# Tuning a minibinder against a phage head-tail adapter

The starting design is a 68-residue helical minibinder that rests its second and third helices against a phage head-tail adapter protein from Bacillaceae. All structures and binding effects here come from computation, not experiment.

Target: MWKNEYKPPRLKSSDLRIPVTFYEYEEKQGPLPGQKEKKILFECLAKIDGIWLKDMERAKQNGTLSEVTVIIRDPIGSYVPTNKHYIEINDDLYPDHYNIKHVQPDVQDRSFINIIGKLAS

Starting binder: MSRFERMLRRMQIAVRTGPNLDQAAEQILDLLEEEADDMSPEERQRIEEIAARIFKRMREEARRRRAG

Backbone model:
């Protein structure tokens, strides 16, 4: 019954240092059908997390990283992330685009939210 | 001068006078952390959005310079 559980360090504002862009695609107004236009929804600083050692080794074998955790400060109604939205990470380690899979509050600090992104198909 | 305008000016100065991209970014992050307790959530969000745009431009410009 007696145990010491490891508790991860609390997030600081300065931990959020990687610029990210949230966007969606809209039908472009014009004569050509099927054209889509990128609409920027929100821009902020983030911490990118969720690469486990197992996941990194798997990604090396397959040549891709399948999911990322994007941690941002809660936008509080200025932007509501949904599974229709996409994430562009401005960092050379994450050149792919991601689609939002899930959003949840940070367990340690509710002023932050964790956004799970999957590789966009 | 408002807090928003003061922080914006300090971020611009860090970009202009920083010896390199990494140090300019660290100065801006230190500024955001230093002011964190005194900002409302809405003010903090506005400042962070602007900082993100600055970081994005700095990274894009650094890539362009390396390519040239």

On the binder's helix 2, E26 pairs with target R17, L29 lies against target S14 and R17, and E33 hydrogen-bonds to the backbone of target S13 and S14. Helix 3 sets A52 and F55 against the target strands around P19 and L45. Toward its start, Q45 and E48 reach target S78 and R73; toward its end, R59 and R63 form salt bridges with target D91 and D92.

## Variant 1

E48→Y + A51→L + R63→I gives a far poorer predicted binder. The swaps remove the charges that paired with target R73 and D92 and add bulk beside target L45. No reliable bound arrangement emerges, so their effects cannot be separated, and the starting design stays.

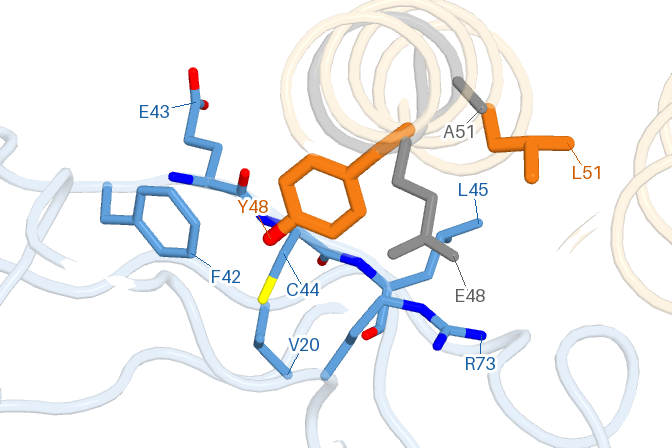
E48→Y and A51→L laid onto the earlier pose near target C44, L45 and R73, with old side chains gray, new ones orange and target residues blue. The close-ups each come from a single predicted structure, whose polar contacts are dashed; a bond that most other predictions lack is treated as absent in the text.

## Variant 2

With L29→Q + Q45→N + E48→A, predicted binding is reduced. Binder N45 keeps the hydrogen bond to target S78 and adds one to the P75 backbone, but A48 cannot pair with target R73. Q29 trades contact with target R17 for a backbone bond to L16, and binder E26 and F55 also let go of R17. Those losses may outweigh the new bonds.

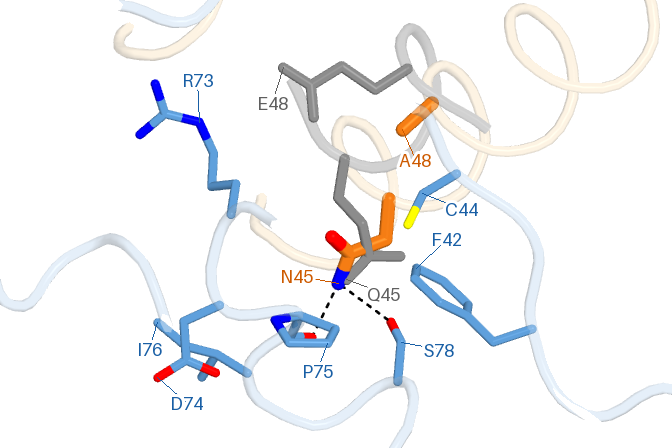
Q45→N and E48→A beside target F42, R73, P75 and S78.

## Variant 3

L29→K + Q45→I + E49→H is predicted to be severely damaging. The model cannot place this binder with confidence. Isoleucine's side chain cannot hydrogen-bond to target S78, and K29 would bring positive charge toward target R17; either might contribute.

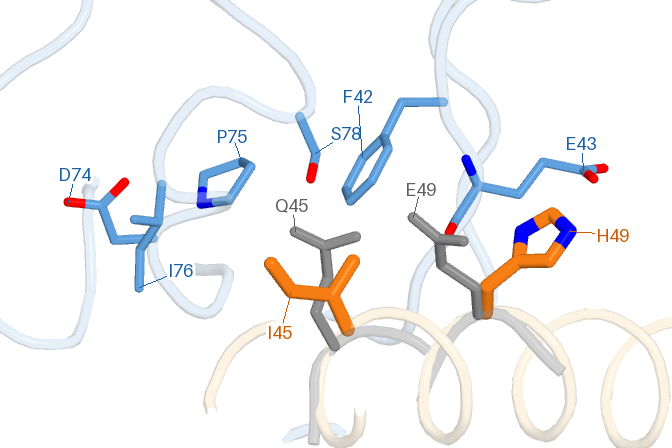
Q45→I and E49→H near target F42, E43 and S78.

## Variant 4

E49→K alone makes a better predicted binder and becomes the best design so far. The glutamate lay against target F42, whereas the lysine only grazes target E43. Replacing a negative charge with a positive one beside that acid plausibly helps, even without a salt bridge. Nearby, binder P41 now meets target I76, R53 settles against E43, and Q45 leaves F42 and bonds to the P75 backbone.

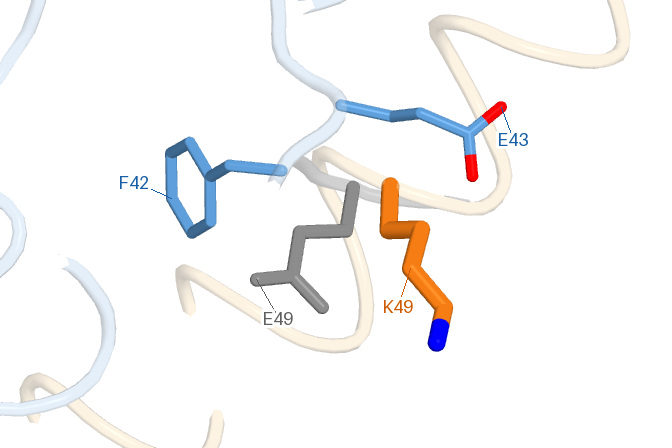
E49→K beside target F42 and E43.

## Variant 5

After E26→K + L32→F + R63→K, predicted binding is sharply reduced. Reversing the charge at binder position 26 removes the salt bridge to target R17. K63 stays positive but only brushes target N90 and D92, where the longer arginine bonded to both. F32, like the leucine before it, hardly reaches target L45.

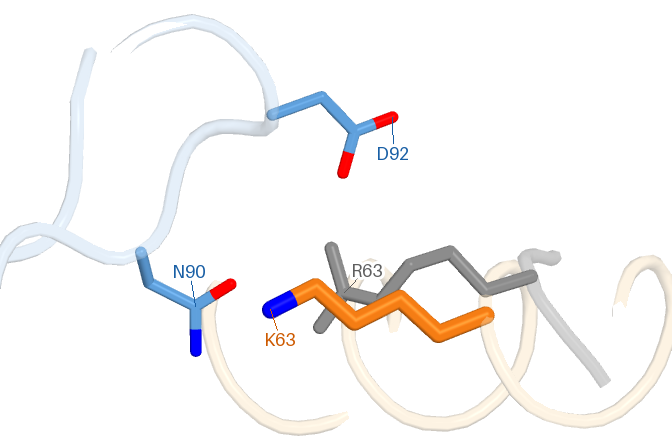
R63→K near target N90 and D92.

## Variant 6

A36→T + A52→Y + E60→Y yields a poorer predicted binder. Neither T36 nor Y60 holds a target contact. Binder Y52 reaches target P19 and E43 and hydrogen-bonds to T21, but gives up alanine's contact with L45, while neighboring binder R53 loses its salt bridge to E43. The ring may be too large for this spot.

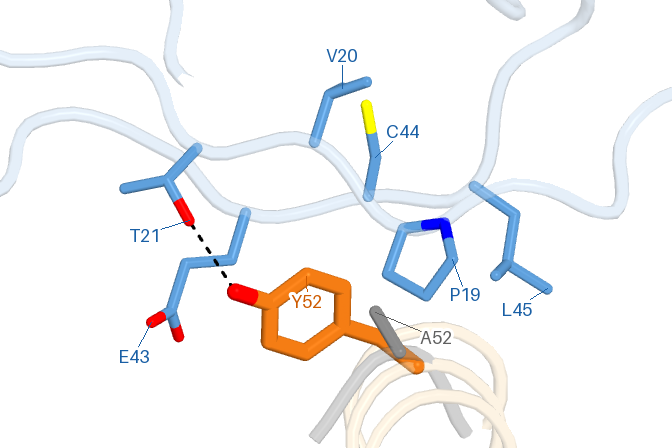
A52→Y among target P19, T21, E43, C44 and L45.

## Variant 7

Q45→D + E48→D + R59→F is predicted to be damaging. Binder D45 keeps the bond to target S78 but loses the one to P75, and the shortened D48 no longer pairs with R73. F59 still covers target P19, yet cannot replace arginine's bonds to the N90 backbone and D91. Binder R63 and R66 also lose polar links to that loop, suggesting a loosening of this end of the helix.

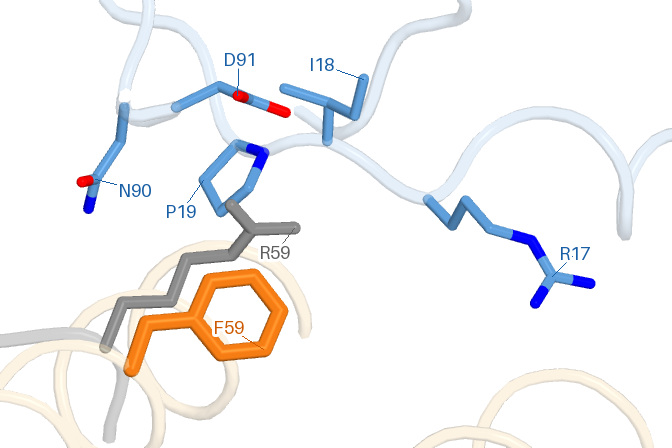
R59→F near target P19, N90 and D91.

## Variant 8

Predicted binding is reduced by F55→V. The binder's phenylalanine spanned target R17, P19 and L45, while valine reaches only P19. Binder L29 shifts toward L45, and D30 and E33 gain salt bridges to R17, but these do not compensate. As a lone swap, this is good evidence that the broad ring matters.

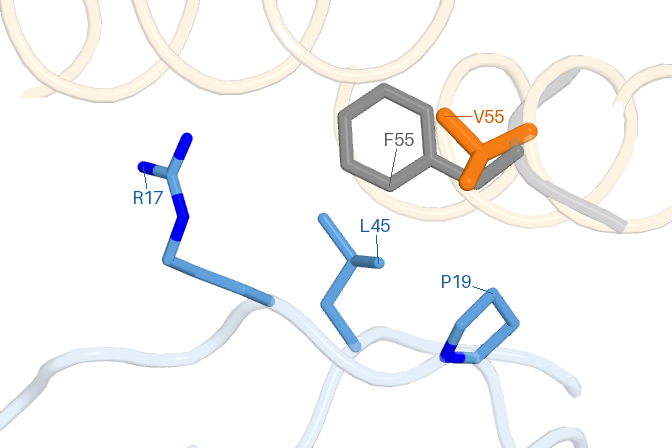
F55→V facing target R17, P19 and L45.

## Variant 9

L32→M + K49→E + K56→F produces a much poorer predicted binder, with no dependable placement on the target. It restores the acid near target E43, undoing the helpful swap of variant 4, and puts a rigid ring where a flexible lysine lay along target P19 and N90. Each swap's share is unknown.

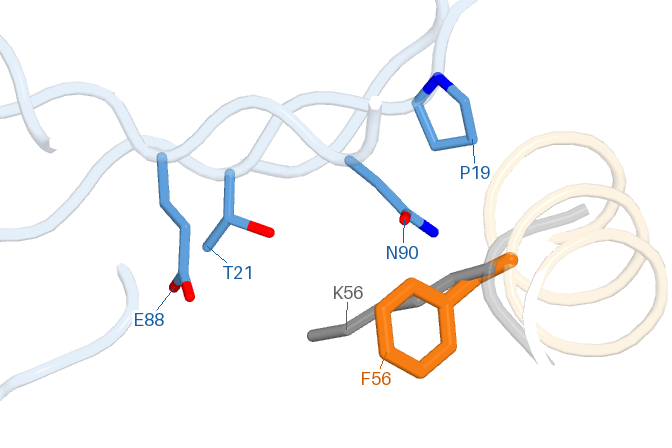
K56→F near target P19, T21 and N90.

## Variant 10

For E33→M + P41→K + K56→Y, predicted binding is greatly reduced. The binding geometry is again uncertain. Methionine lacks the carboxylate that held the target's S13 and S14 backbone, the proline that met target I76 is gone, and binder position 56 once more carries a ring.

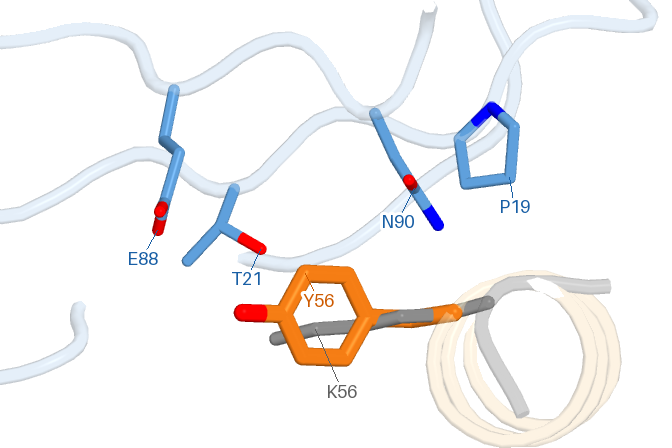
K56→Y near target P19, T21 and N90.

## Variant 11

E33→W + R53→K + F55→E is predicted to be highly damaging. With no trustworthy complex to inspect, only inference is possible. The binder loses its carboxylate at position 33 and gains a charge where F55 covered target P19 and L45, a nonpolar surface that should suit glutamate poorly.

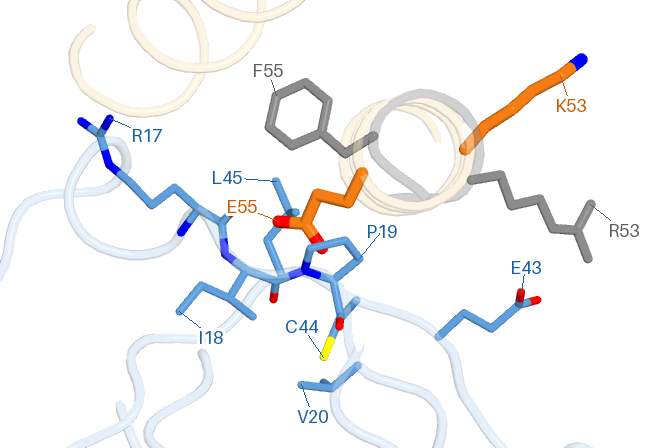
F55→E and R53→K laid onto the earlier pose near target R17, P19, E43 and L45.

## Variant 12

With E33→D + A36→L + K56→I, predicted binding is improved, and all three swaps join K49 in the best design so far. The shorter D33 keeps the backbone bonds to target S13 and S14 and adds a hydrogen bond and close contact with S14. I56 retains lysine's contacts with target P19 and N90, while L36 only skims S13 and R73. Binder R59 and R63 lose their hydrogen bonds to N90. A snugger fit at S14 is an appealing explanation, but no swap is tested alone.

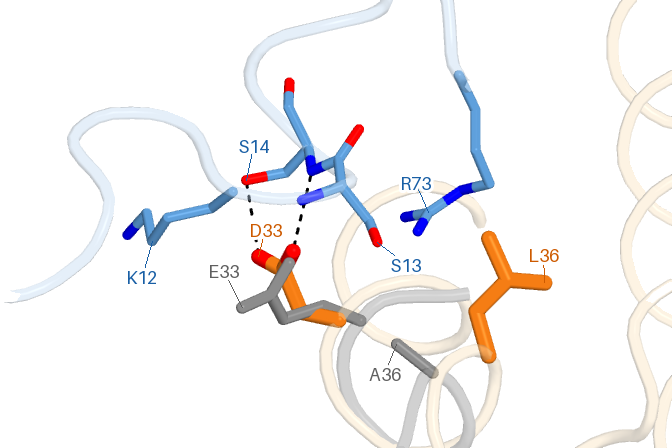
E33→D and A36→L beside target S13, S14 and R73.

## Variant 13

E60→A leaves predicted binding essentially unchanged. Neither side chain makes a lasting target contact, which fits the lack of effect. The swap is not kept.

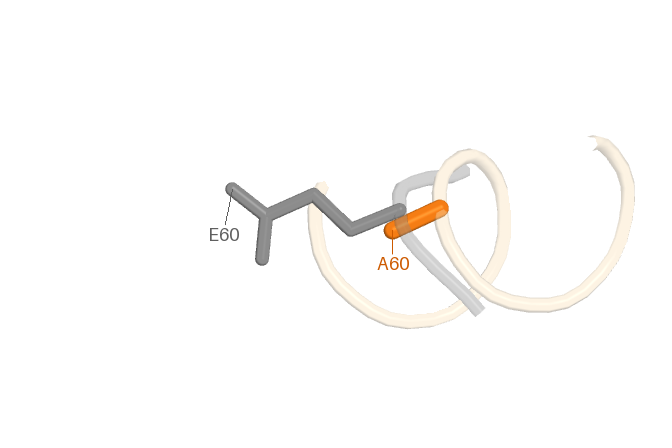
E60→A, with no target residue close enough to draw.

## Variant 14

L29→F + R44→Q + R53→W is a poorer predicted binder. Binder Q44 replaces a like-charge encounter with target R73 by a hydrogen bond, which looks favorable. However, W53 forfeits the salt bridge to target E43, F29 keeps R17 but leaves S14, and binder D33 loses its backbone bonds to S13 and S14. These losses probably dominate.

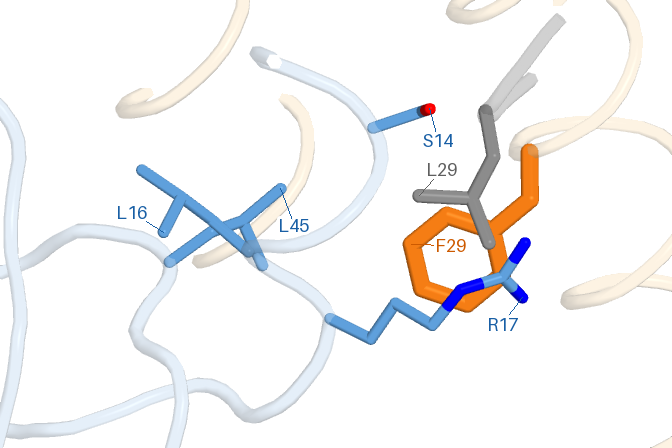
L29→F near target S14, L16 and R17.

## Variant 15

Q45→N + I56→R + R57→V is predicted to be tolerated, with no clear gain, and is not carried forward. Binder N45 keeps the bonds to target P75 and S78 and also touches F42. R56 preserves the P19 and N90 contacts and adds a hydrogen bond to target T21, while position 57 stays out of the interface. The added contacts bring no evident net benefit.

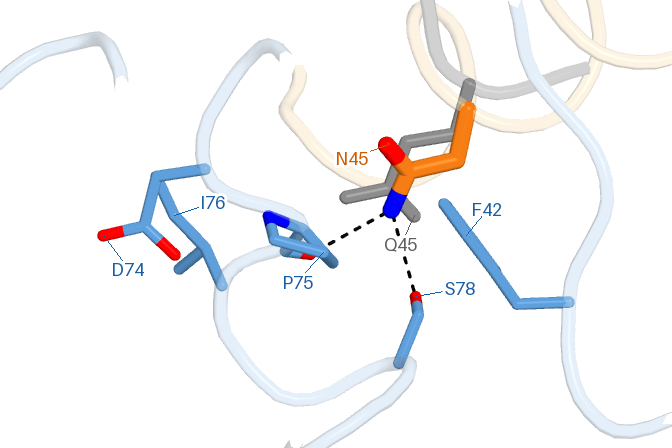
Q45→N beside target F42, P75 and S78.

## Variant 16

R10→K + Q45→N + E48→L is predicted to be advantageous and becomes the best design so far. Binder position 10 has no stable target contact before or after. N45 again touches target F42 while bonding to P75 and S78. By this stage E48 only grazes the target and has no salt bridge left to lose; leucine instead nestles against R73, presumably along its hydrocarbon stem. Since N45 came with no gain in variant 15, L48 is a plausible contributor, though it is not isolated.

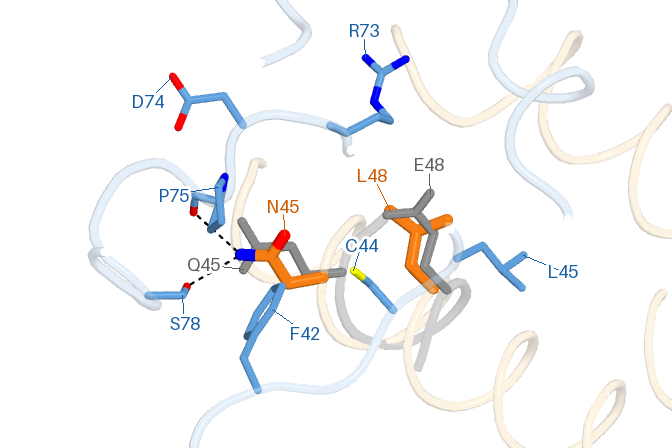
Q45→N and E48→L among target F42, R73, P75 and S78.

## The final design

Variant 16 is the best overall, a far better predicted binder than the start, with a confidently modelled interface. It carries R10→K + E33→D + A36→L + Q45→N + E48→L + E49→K + K56→I.

Final binder: MSRFERMLRKMQIAVRTGPNLDQAAEQILDLLDEELDDMSPEERNRILKIAARIFIRMREEARRRRAG

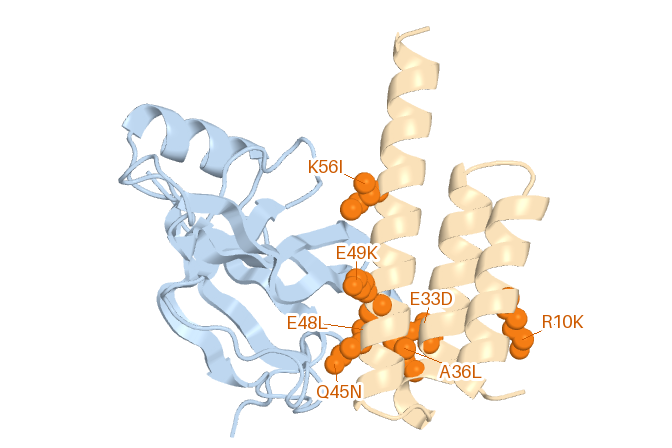
The final complex, with the target pale blue, the binder pale orange and side chains that differ from the start as orange spheres.

## What this target wants

The predictions favor a broad nonpolar side chain at binder position 55, where phenylalanine covers target R17, P19 and L45, and lysine over glutamate at 49, near target E43. These preferences rest on single swaps; the rest are inferred from grouped ones.

On helix 2, the favored pattern is E26 opposite target R17, L29 against S14 and R17, and an acid at 33 for the S13 and S14 backbone. Binder L36, D37 and L48 gather around target R73. On helix 3, an amide at 45 bonds to target P75 and S78, a small A52 fits against C44 and L45, and isoleucine or a long basic side chain at 56 lies along P19 and N90. Arginines at 53, 59 and 63 meet target E43, D91 and D92.

The predictions argue against shrinking F55 and, less directly, against rings at 52 or 56, nonpolar residues at 33, or giving up the salt bridges at 26, 53, 59 and 63.